The binder, an antibody Fv, covered a surface of helices and connecting loops on a helix-turn-helix transcriptional regulator from Coprobacillaceae. That surface combined charged, polar and hydrophobic side chains.

Target sequence: MSSKKLPLITLRKTRLKNNLRQKDIAYVLGCTTQYYSQLERGINVLSYDYATRLALMFNTTPDELFFEEYKKVYIKM

Starting design: VH: QVQLQESGPGLVKPSQTLSLTCTVSGYSISGGYYWNWIRQHPGKGLEWIGYIFFLVLIKYNPSLKSRVTISRDTSKNQFSLKLSSVTAADTAVYYCARSSSNSAYWGQGTLVTVSS VL: DVVMTQSPLSLPVTLGQPASISCRSSQSMVNEYGQSFIEWFQQRPGQSPRLLIYGVSNRFSGVPDRFSGSGSGTDFTLKISRVEAEDVGVYYCYQKGYDYYTFGQGTKLEIK

All structures and binding outcomes were predictions from modelled complexes, not measurements. Residues were numbered sequentially along each chain, rather than by an antibody convention. Each design was made from, and compared with, the best so far (the working design), which changed only when binding was predicted to improve.

## Design 1

For binding to the target, heavy-chain Gly32 to Val was predicted to be highly detrimental. The glycine, in CDR-H1, had hydrogen-bonded through its backbone to target Asn59. With valine, the binder could not be placed reliably. A branched side chain may have lacked room there, or disfavored a backbone shape open to glycine.

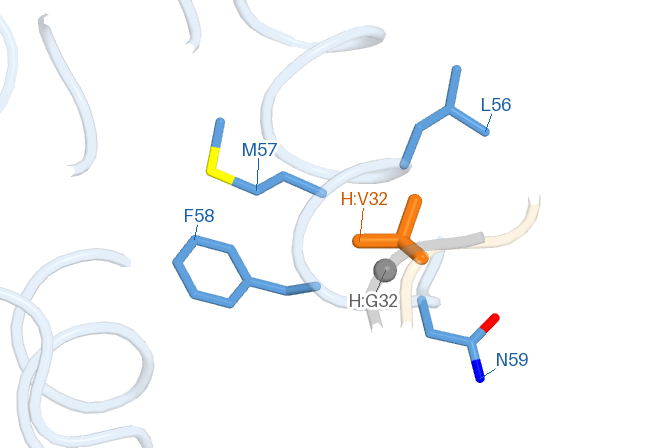
Heavy-chain Gly32 to Val near target Leu56, Met57, Phe58 and Asn59, with the old side chain gray, the new one orange and target residues blue. Each close-up shows one of several predicted models, with close polar atoms joined by dashes; the text goes by what most predictions agree on, which may be fewer bonds.

## Design 2

Once heavy-chain Ala104 to Tyr and light-chain Tyr33 to Asp were made, the predicted interaction was strengthened, and this became the working design. In CDR-L1, Tyr33 had rested against target Arg12 and Leu16. Aspartate kept the Leu16 contact and formed salt bridges with target Arg12 and Lys13, while light-chain Glu32 also engaged Arg12 and Leu16. Light-chain Tyr98 gained a backbone hydrogen bond to target Asn19, and heavy-chain Leu57 left target Tyr27.

Heavy-chain position 104, in CDR-H3, made no consistent contact as either residue. Charge pairing was therefore a plausible explanation, but neither replacement was tested alone.

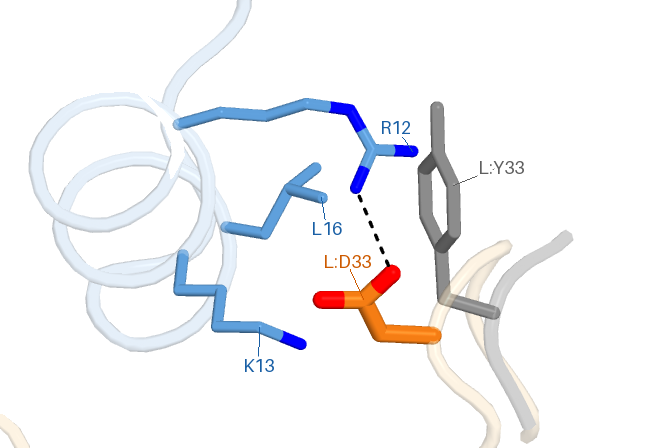
Light-chain Tyr33 to Asp beside target Arg12, Lys13 and Leu16.

## Design 3

The heavy-chain Phe54 to Asn variant seemed, in the model, to bind less strongly than the working design. The CDR-H2 ring had lain across target Val28, Leu56 and Met57. Asparagine no longer reached Leu56, and its small polar amide was probably a poor match for this hydrophobic patch.

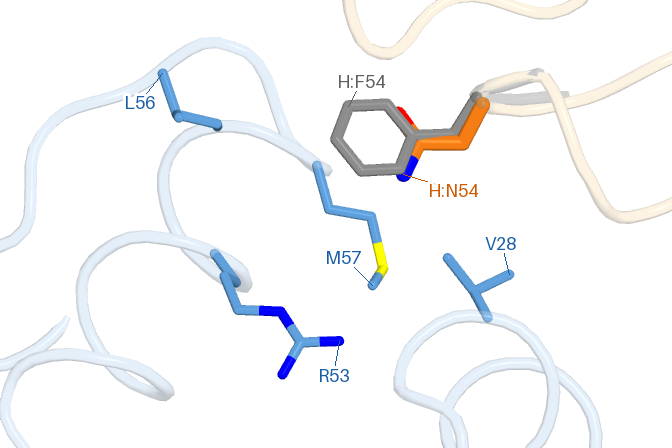
Heavy-chain Phe54 to Asn among target Val28, Arg53, Leu56 and Met57.

## Design 4

The variant combining heavy-chain Phe53 to Leu and light-chain Phe37 to Glu was dropped, with far worse predicted binding. In CDR-H2, Leu53 still met target Leu20 but lost Met57. In CDR-L1, Glu37 kept target Lys17, without forming a salt bridge, and lost Asn19.

Heavy-chain Gly32 also lost its bond to target Asn59, heavy-chain Phe54 left target Leu56, and light-chain Asp33 left target Leu16. Removing both rings apparently loosened the wider interface, though their shares could not be separated.

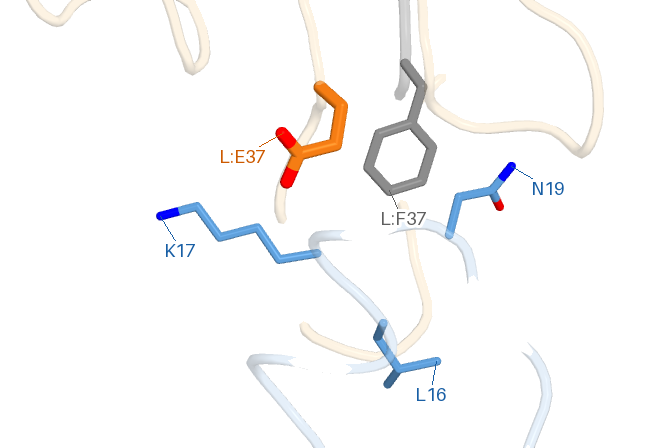
Light-chain Phe37 to Glu near target Leu16, Lys17 and Asn19.

## Design 5

Heavy-chain Phe53 to Tyr with Phe54 to Gly made predicted binding much weaker. Together the phenylalanines had covered target Leu20, Val28, Leu56 and Met57, and the variant had no dependable modelled position. Glycine removed a ring and tyrosine brought a hydroxyl to a nonpolar area; either could have contributed.

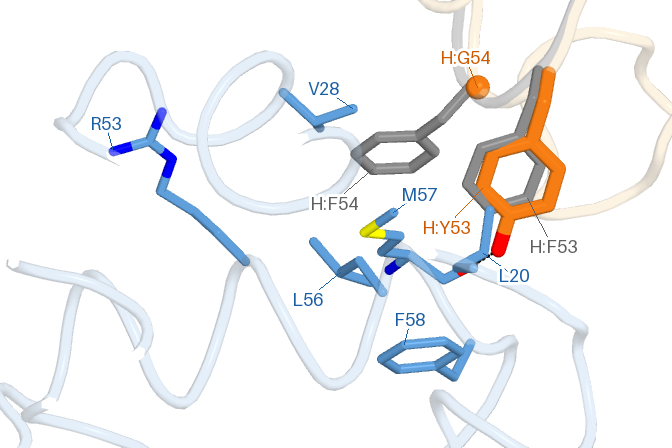
Heavy-chain Phe53 to Tyr and Phe54 to Gly with target Leu20, Val28, Leu56 and Met57.

## Design 6

For target binding, light-chain Asn31 to Phe together with Phe37 to Asn was computed to be detrimental. Asn31 had grazed target Leu16, and the new ring found no stable partner. Asn37 only brushed target Lys17 and Asn19, where phenylalanine had packed, and light-chain Asp33 lost its salt bridge to target Arg12. A ring elsewhere in CDR-L1 apparently could not substitute for the original one.

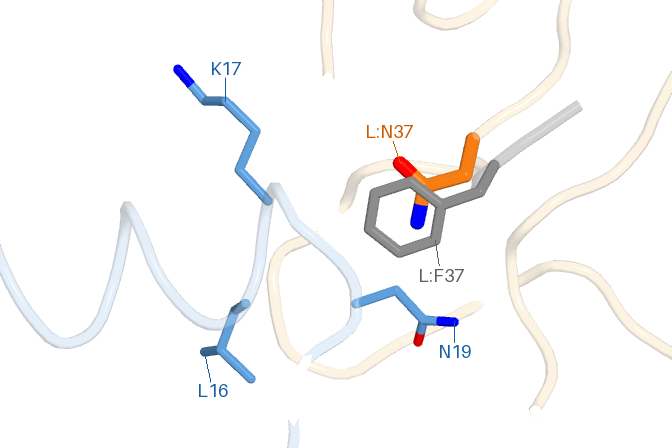
Light-chain Phe37 to Asn beside target Leu16, Lys17 and Asn19.

## Design 7

Once light-chain Tyr98 to Asp was made, the modelled interaction was strengthened, and the replacement joined the working design. This CDR-L3 position traded its backbone hydrogen bond to target Asn19 for packing against Asn19 and Arg21. Negative charge near the arginine may have helped, although Asp98 formed no salt bridge.

Elsewhere, light-chain Asn31 gained a hydrogen bond to the backbone of target Leu16, and light-chain Asp99 no longer sat close to the like-charged target Asp24. Heavy-chain Tyr34 lost its bond to the backbone of target Asn18.

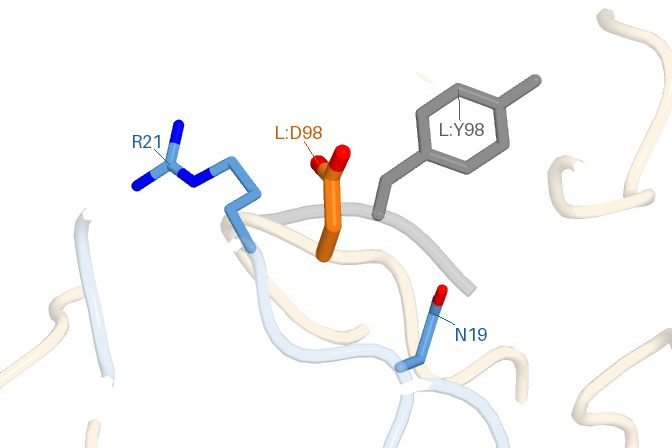
Light-chain Tyr98 to Asp next to target Asn19 and Arg21.

## Design 8

It seemed from the prediction that the heavy-chain Lys59 to Arg variant bound less strongly than the working design. Both CDR-H2 side chains formed a salt bridge with target Asp24 while lying near the positive Arg21, and heavy-chain Leu57 even regained target Tyr27. These contacts did not explain the decline.

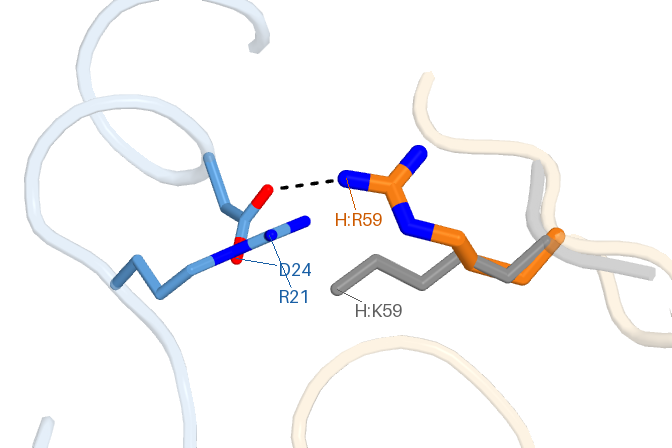
Heavy-chain Lys59 to Arg with target Arg21 and Asp24.

## Design 9

The variant with heavy-chain Gly32 to Glu and Phe54 to Trp was set aside, as its computed binding was far worse. Gly32 had by then only skimmed target Leu56, Met57 and Asn59. Glutamate packed against Asn59 and hydrogen-bonded to it, but heavy-chain Tyr27 lost its own bond to that residue. Tryptophan retained target Val28, Leu56 and Met57. Crowding by either larger side chain was possible, but unproven.

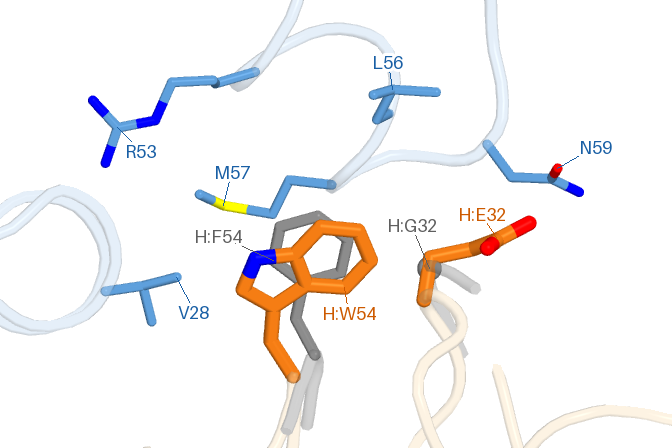
Heavy-chain Phe54 to Trp and Gly32 to Glu near target Val28, Leu56, Met57 and Asn59.

## Design 10

Heavy-chain Tyr33 to Val left predicted binding about the same, and tyrosine stayed. The CDR-H1 ring had leaned on target Asn59, which valine scarcely reached, suggesting that this packing contributed little.

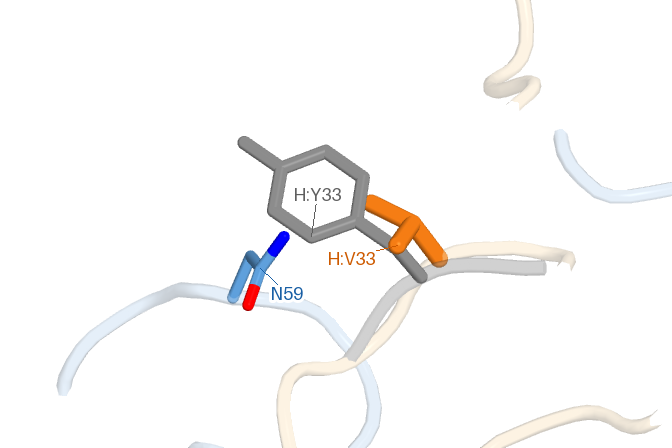
Heavy-chain Tyr33 to Val beside target Asn59.

## Design 11

For binding, heavy-chain Gly32 to Ala combined with light-chain Asp99 to Ile was predicted to be detrimental. Alanine fitted against target Met57, Phe58 and Asn59, but heavy-chain Tyr27 again lost its hydrogen bond to Asn59. In CDR-L3, uncharged isoleucine gave up the salt bridge to target Arg21 and made only glancing contact. Either loss could have outweighed the added packing.

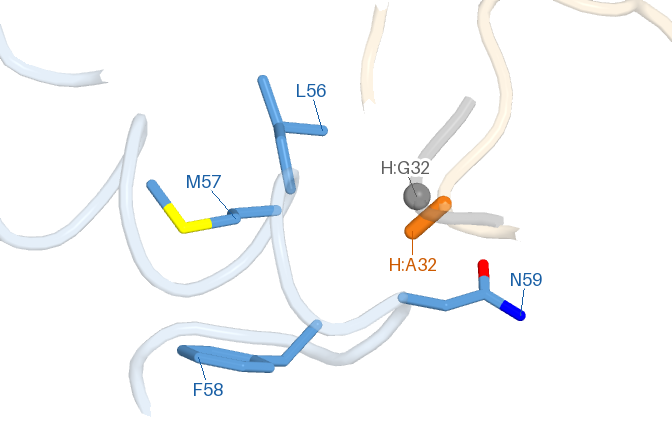
Heavy-chain Gly32 to Ala among target Leu56, Met57, Phe58 and Asn59.

## Design 12

Once light-chain Gly97 to Thr was made, the computed interaction was undermined. Both residues merely grazed target Asn19, but their surroundings differed. Light-chain Asp98 left target Asn19 and Arg21, light-chain Asn31 lost its bond to target Leu16, and light-chain Asp99 approached target Asp24 again. Heavy-chain Tyr34 recovered its bond to the backbone of target Asn18. This largely reversed the shifts of design 7, so glycine may have allowed the CDR-L3 shape behind that gain.

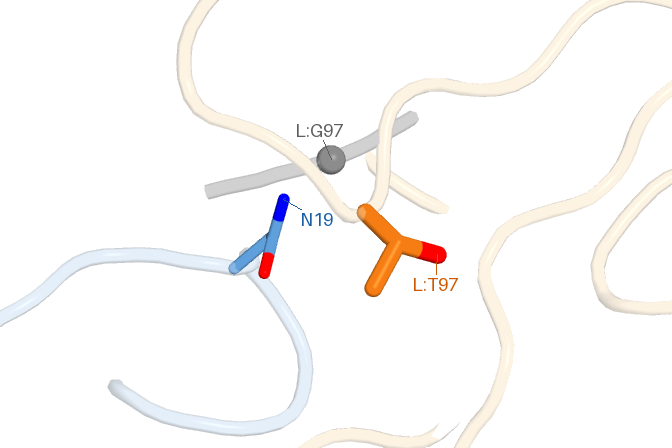
Light-chain Gly97 to Thr near target Asn19.

## Design 13

The variant carrying heavy-chain Phe54 to Leu and light-chain Asp98 to Gln appeared, as modelled, to bind far less strongly than the working design. Leucine, like asparagine earlier, reached target Val28 and Met57 but missed Leu56, hinting that size mattered as well as hydrophobicity.

Neutral Gln98 exchanged packing on target Asn19 and Arg21 for a backbone hydrogen bond to Asn19. Light-chain Asn31 again lost its bond to target Leu16, while heavy-chain Tyr34 regained its bond to the backbone of target Asn18. Both replacements may have been costly.

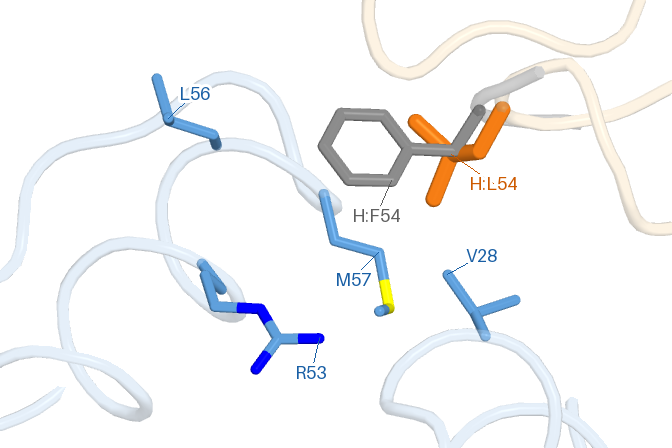
Heavy-chain Phe54 to Leu with target Val28, Arg53, Leu56 and Met57.

## Design 14

The heavy-chain Tyr34 to Phe variant was a keeper, with better predicted binding, and became the working design. The CDR-H1 tyrosine had hydrogen-bonded to target Asn18. Without the hydroxyl, the ring packed against Asn18 and Leu20. Nonpolar contact was probably worth more here than a hydrogen bond that had to compete with water.

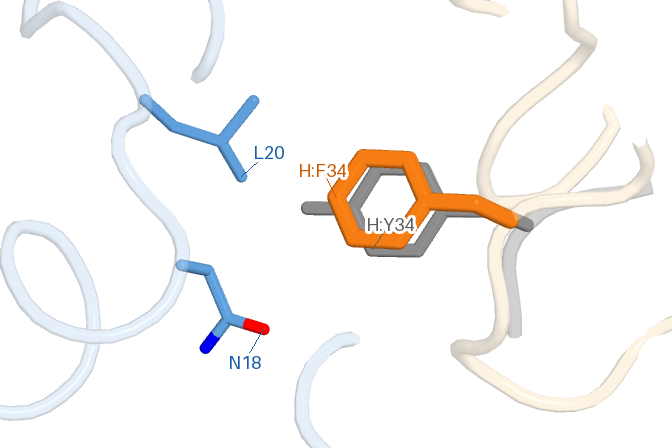
Heavy-chain Tyr34 to Phe beside target Asn18 and Leu20.

## Design 15

Light-chain Gln35 to Asp made no clear difference to expected binding and was not retained. The CDR-L1 glutamine had lightly touched target Leu16 and Lys17, and the shorter aspartate held no lasting contact. Negative charge apparently offered little without a partner in reach.

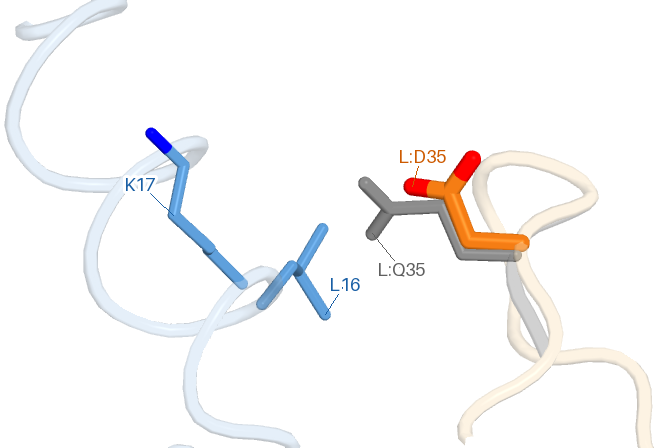
Light-chain Gln35 to Asp near target Leu16 and Lys17.

## Design 16

For binding to the target, heavy-chain Gly31 to Leu was predicted to be roughly neutral, so glycine remained. Both residues made only marginal contact with target Asn59. Unlike neighboring position 32, this CDR-H1 site seemed to have room for a side chain.

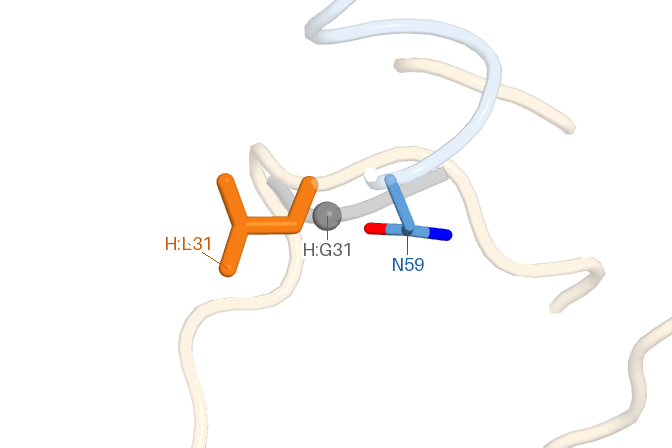
Heavy-chain Gly31 to Leu beside target Asn59.

## What the predictions favored

Design 14 was the best overall, with a confidently modelled interface and far better predicted binding than the start. It carried heavy-chain Tyr34 to Phe and Ala104 to Tyr, and light-chain Tyr33 to Asp and Tyr98 to Asp.

Final design: VH: QVQLQESGPGLVKPSQTLSLTCTVSGYSISGGYFWNWIRQHPGKGLEWIGYIFFLVLIKYNPSLKSRVTISRDTSKNQFSLKLSSVTAADTAVYYCARSSSNSYYWGQGTLVTVSS VL: DVVMTQSPLSLPVTLGQPASISCRSSQSMVNEDGQSFIEWFQQRPGQSPRLLIYGVSNRFSGVPDRFSGSGSGTDFTLKISRVEAEDVGVYYCYQKGDDYYTFGQGTKLEIK

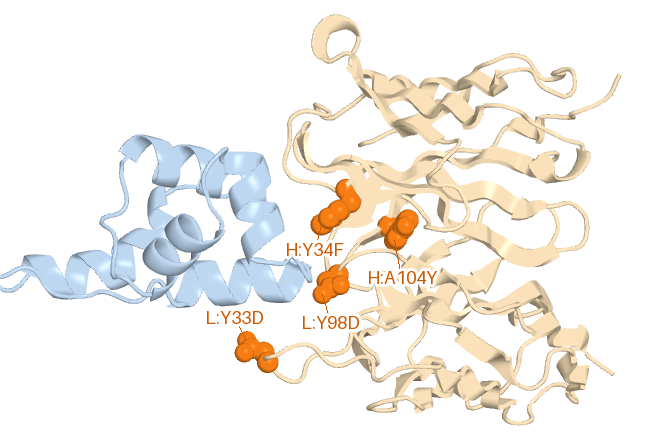
The whole final complex, with the target pale blue, the binder pale orange and side chains that differ from the start as orange spheres.

The predictions favored phenylalanines at heavy-chain 34, 53 and 54 over target Leu20, Val28, Leu56 and Met57, and at light-chain 37 against target Lys17 and Asn19. They also favored well-placed acids: light-chain Glu32 and Asp33 at target Arg12, and Asp98 and Asp99 at target Arg21. Lysine was preferred to arginine at heavy-chain 59, opposite target Asp24, and heavy-chain Tyr27 and Gly32 supplied hydrogen bonds to target Asn59.

The replacements to avoid were side chains at heavy-chain Gly32, threonine at light-chain Gly97, smaller or polar substitutes for the phenylalanines, and loss of the CDR-L3 acids, although much of this evidence came from paired replacements. Heavy-chain 31 and 33 and light-chain 35 tolerated the changes tried, without predicted gain.